Target, a DUF2247 family protein from Pantoea: MSNSKLNLLKKLQWLDWGTLYMGAKGLPDVTVDPADISDYACSQINEVDGANDVFISVAELAYCDAISDETLKHLERLAEWDNIDIQLSARKWRLVAFMKLLDDLNDDYIYALLDLNIFWNQWKGSDTPDVVQGVGNNMTPSEFYSMDNFKEVMLKNKKWIDEETNAIHIAMKQH

Starting antibody Fv, numbered sequentially along each chain: VH: EVQLVESGGGLVQPGGSLRLSCAASGFILSSDRMSWVRQAPGKGLEWVASINPSSGSTDYADSVKGRFTISADTSKNTAYLQMNSLRAEDTAVYYCAREGNFLWKFGLWGQGTLVTVSS VL: DIQMTQSPSSLSASVGDRVTITCRASQDIHIFLAWYQQKPGKAPKLLIYSAYRRYSGVPSRFSGSGSGTDFTLTISSLQPEDFATYYCQQTFDYPFTFGQGTKVEIK

All structures and changes in binding described here were computed, not measured.

## Mutant 1

H:E99→L/L:Y52→D/L:R53→S altered CDR-H3 and CDR-L2 (H: and L: mark the antibody's heavy and light chains; target residues have no prefix). The starting design, the first incumbent, could not be placed reliably on the target, so its contacts were unknown.

The predicted consequence for complex formation was a loss. The mutant's placement was also uncertain, and no single substitution could be blamed.

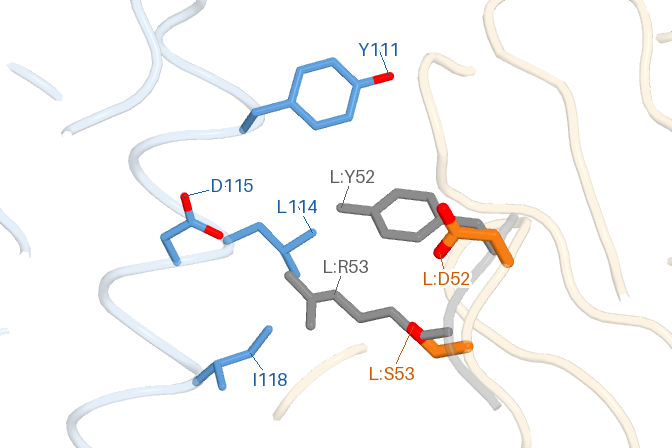
L:Y52→D/L:R53→S with target Y111, L114, D115 and I118; old side chains are gray, new ones orange and target residues blue. These views use one predicted model apiece and draw its polar contacts as dashes; the text counts only contacts that most of the models share.

## Mutant 2

H:L103→E put a carboxylate in place of a CDR-H3 leucine with no established partners. In this binder, the substitution left predicted binding about the same and was not kept. With neither version docked convincingly, that said little about whether the site tolerated charge.

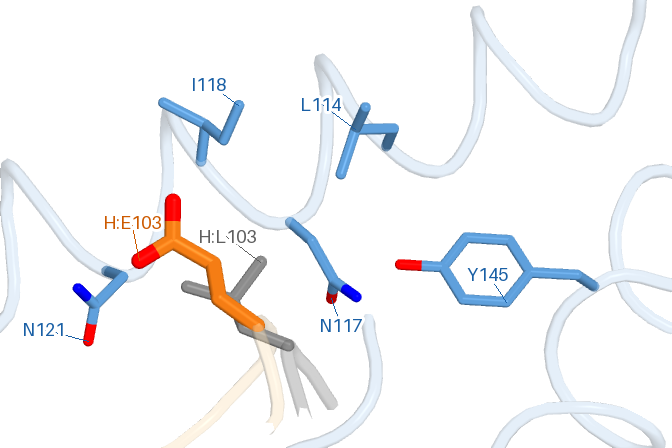
H:L103→E with target L114, N117, I118, N121 and Y145.

## Mutant 3

L:Y52→W enlarged a CDR-L2 aromatic whose contacts were still unknown. The binder bearing it was predicted to engage the target about as tightly as the incumbent, which stayed. The larger ring did not settle the binding mode.

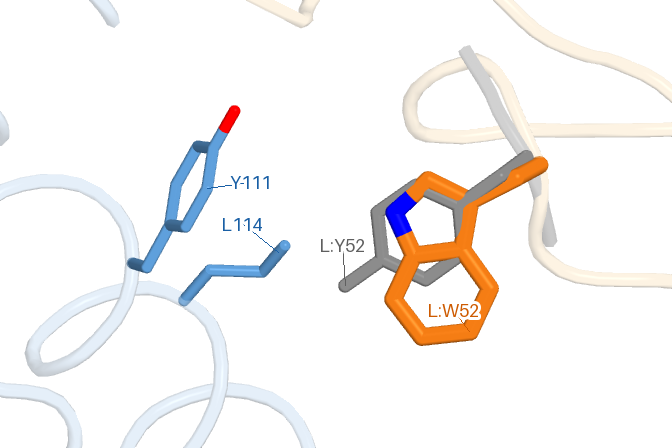
L:Y52→W with target Y111 and L114.

## Mutant 4

H:I28→T/L:R53→N/L:T91→H changed CDR-H1, CDR-L2 and CDR-L3, again without known contacts. This mutant's computed binding was on par with the incumbent's, and it was set aside. No dependable pose emerged, and opposing effects could have cancelled.

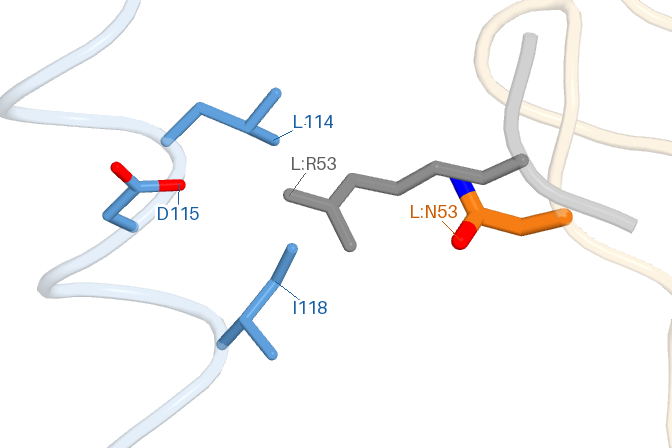
L:R53→N with target L114, D115 and I118.

## Mutant 5

L:I31→L swapped a CDR-L1 residue, also without assigned partners, for its isomer. The modelled interaction was essentially undisturbed, and isoleucine stayed. The swap preserved size and hydrophobicity, but the pose remained too uncertain to interpret.

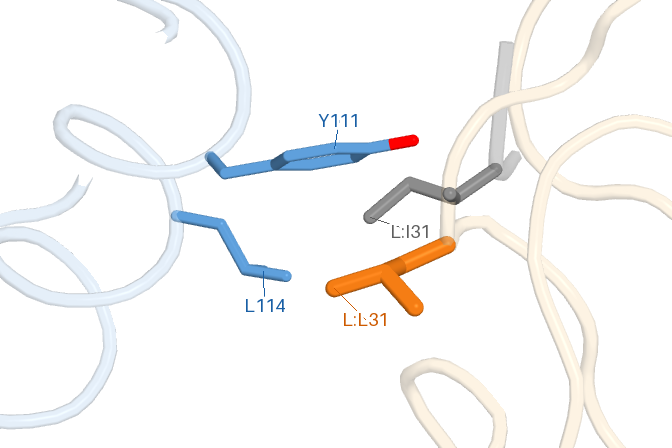
L:I31→L with target Y111 and L114.

## Mutant 6

L:H30→K replaced the neighboring CDR-L1 histidine, whose contacts were likewise unknown, with a long, flexible, positive side chain.

The predicted result was a gain, and this became the incumbent. The antibody now had a credible pose, with L:K30 grazing the helical target residue I110. Lysine's methylenes can lie against a hydrophobic group while its amine stays solvated, though such a light contact hardly explained the whole improvement.

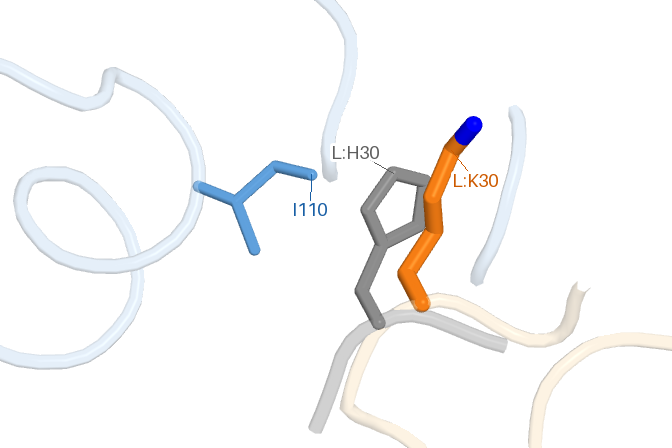
L:H30→K with target I110.

## Mutant 7

L:Y49→V shortened a framework residue beside CDR-L2 that lightly touched target I118. In this binder, the substitution reduced predicted binding and was dropped. The pose became unreliable again. Valine may have lacked the reach to meet I118, or the bulk to support nearby loops.

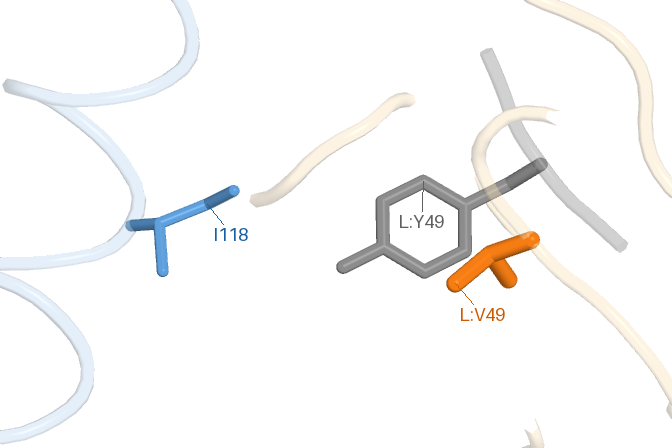
L:Y49→V with target I118.

## Mutant 8

L:R53→N was tested alone. This CDR-L2 arginine lay against target L114 and I118 and formed a salt bridge with D115.

The binder bearing asparagine was predicted to engage the target less tightly, so the incumbent stayed. The mutant could not be placed with confidence. A short, neutral amide cannot replace that salt bridge, on which this version of the interface may have depended.

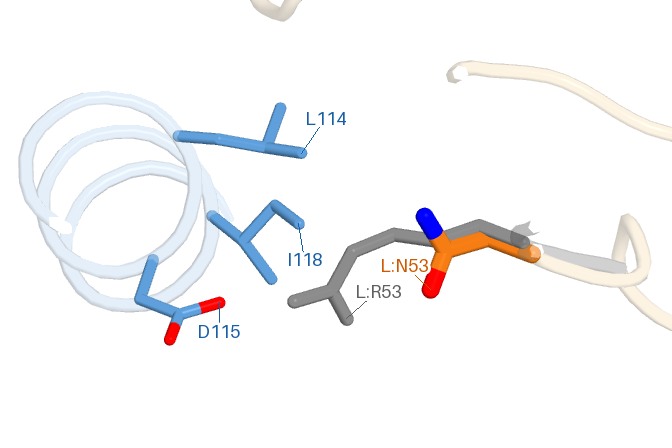
L:R53→N, laid onto the earlier design's pose, with target L114, D115 and I118.

## Mutant 9

H:N101→D turned a CDR-H3 amide, hydrogen-bonded to target Q133, into a carboxylate. This mutant's computed binding was weaker than the incumbent's, and it was discarded. No reliable pose remained. Aspartate has almost the same shape, so the lost hydrogen-bond donor or the added charge was the likely cause.

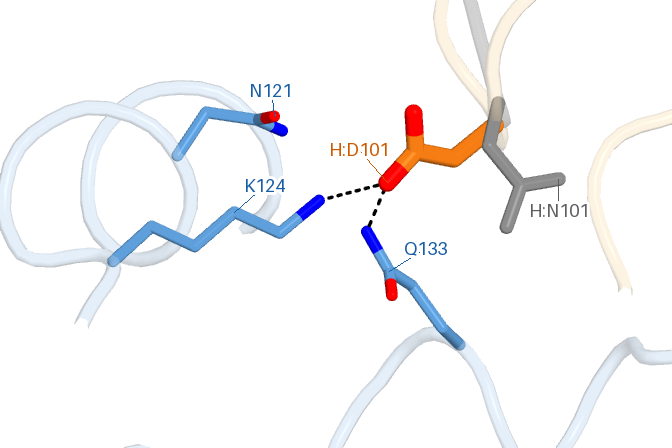
H:N101→D with target N121, K124 and Q133.

## Mutant 10

L:Y49→T put a small polar residue in place of the framework tyrosine that brushed I118. The substitution undermined the modelled interaction, and tyrosine stayed. As with valine, the pose became uncertain. Threonine offered a hydroxyl and valine hydrophobicity, yet neither sufficed, suggesting that the ring's size mattered.

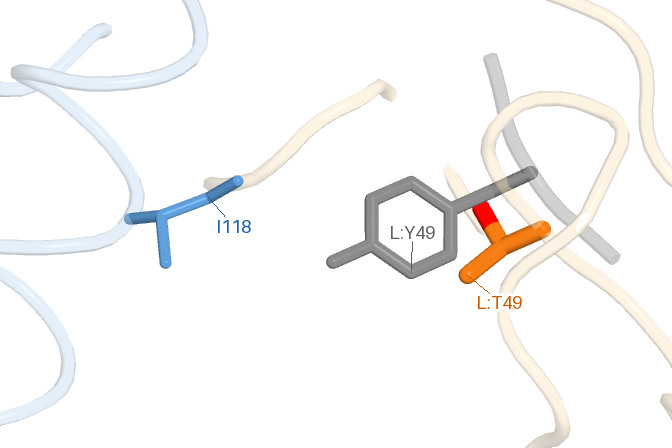
L:Y49→T with target I118.

## Mutant 11

H:S54→N enlarged a CDR-H2 serine in marginal contact with the target loop residue N137. The predicted consequence was no real difference, and the incumbent remained. H:N54 made no persistent target contact, so the position probably contributed little.

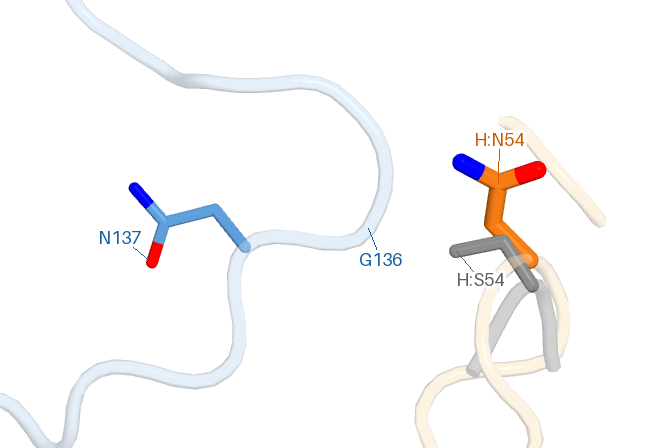
H:S54→N with target G136 and N137.

## Mutant 12

H:S55→D/H:S57→D/H:G100→D added three carboxylates. In CDR-H2, H:S55 hydrogen-bonded to target N138 and H:S57 just reached it, while H:G100 in CDR-H3 had no stable partner.

In this binder, the trio boosted predicted binding and was carried forward. H:D55 kept the N138 hydrogen bond, H:D57 rested more fully against N138, and H:D100 hydrogen-bonded to N121. H:R33 and H:N52 also gained hydrogen bonds to N138, with H:N52 giving up one to the N137 backbone, and L:Y52 settled against L114.

Carboxylates readily accept hydrogen bonds from asparagine amides, so a richer polar network was a plausible explanation. The individual contributions were not separated.

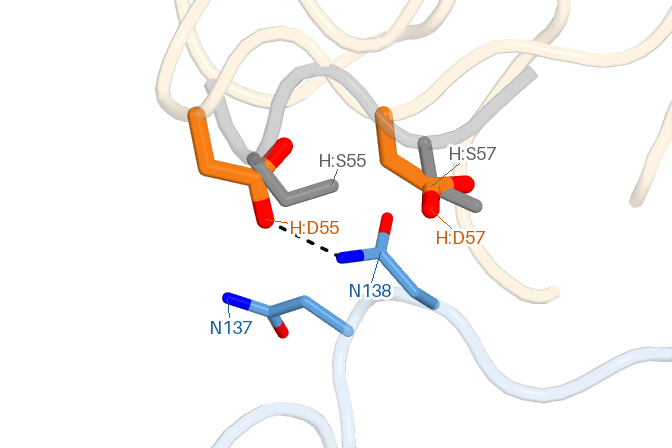
H:S55→D/H:S57→D with target N137 and N138.

## Mutant 13

L:T91→H placed an imidazole at a CDR-L3 position that only skimmed target P141. The binder bearing it was predicted to engage the target more tightly and became the incumbent.

The histidine likewise only skimmed P141, but L:D93 gained a hydrogen bond to S142. The benefit was perhaps indirect, through positioning of the loop.

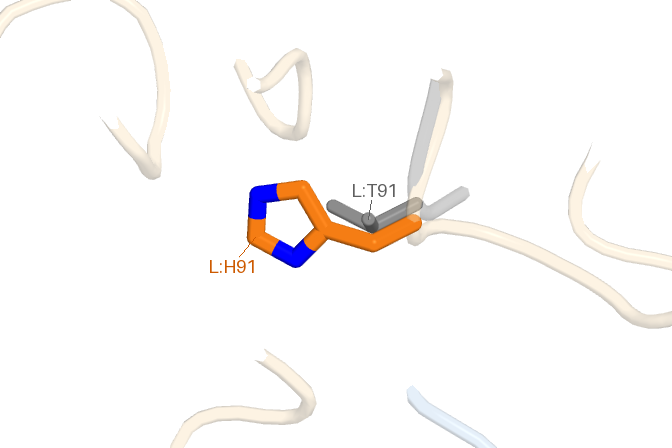
L:T91→H, with no target residue close enough to be drawn.

## Mutant 14

L:R53→N was tried again on the current incumbent, where the arginine lay against I118 but no longer bridged to D115. This mutant's computed binding was stronger, and it became the incumbent.

L:N53 made only glancing contacts with L114 and I118, and L:Y52 lost its packing with L114, so the contacts did not explain the gain. Unlike in mutant 8, there was no salt bridge to lose, which may have made arginine dispensable.

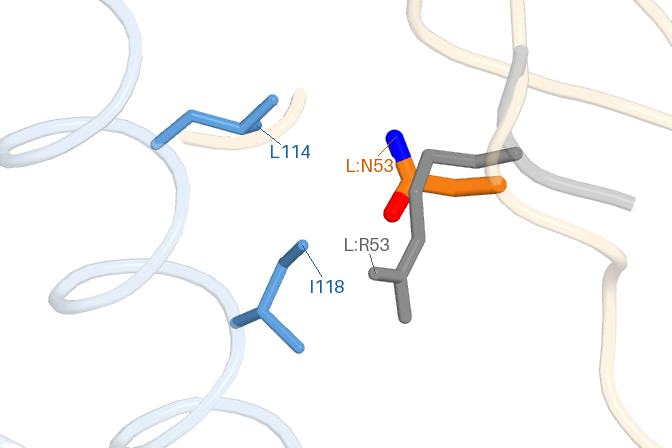
L:R53→N with target L114 and I118.

## The overall best design

Mutant 14 carried H:S55→D/H:S57→D/H:G100→D/L:H30→K/L:R53→N/L:T91→H. Its predicted binding was far better than the starting design's, although the modelled interface was only moderately certain.

Final sequence: VH: EVQLVESGGGLVQPGGSLRLSCAASGFILSSDRMSWVRQAPGKGLEWVASINPSDGDTDYADSVKGRFTISADTSKNTAYLQMNSLRAEDTAVYYCAREDNFLWKFGLWGQGTLVTVSS VL: DIQMTQSPSSLSASVGDRVTITCRASQDIKIFLAWYQQKPGKAPKLLIYSAYNRYSGVPSRFSGSGSGTDFTLTISSLQPEDFATYYCQQHFDYPFTFGQGTKVEIK

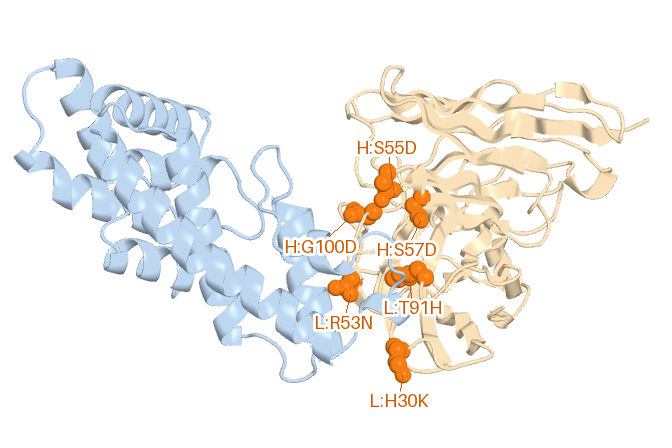
The final complex, with the target pale blue, the binder pale orange and side chains that differ from the start as orange spheres.

## What the predictions favored

The predictions favored nonpolar and aromatic cover for the target's helical patch of I110, Y111, L114 and I118. L:K30, L:I31 and L:F32 met I110, L:I31 and L:Y52 met Y111, and L:S50 met L114. L:Y49 and H:L103 covered I118.

Large rings also served the stretch from M139 to Y145. H:W104 lay against T140, P141, F144 and Y145 and hydrogen-bonded to the M139 backbone, with L:Y94, L:F92 and L:F32 helping along the same stretch. Elsewhere, H:F102 contacted N117, V132 and Q133. Most of these roles were inferred from the final model without being tested by substitution.

The polar sites favored complementary partners. N138 took hydrogen bonds from H:R33, H:N52 and H:D55, with H:D57 alongside. K124 formed salt bridges with H:D32 and H:D100, and S142 bonded to L:D93 and the L:F92 backbone.

The predictions argued against small side chains at L:49 and against aspartate at H:101, even though aspartate was accommodated next door. At L:53, they favored keeping arginine while it paired with D115, and asparagine once that pairing was gone.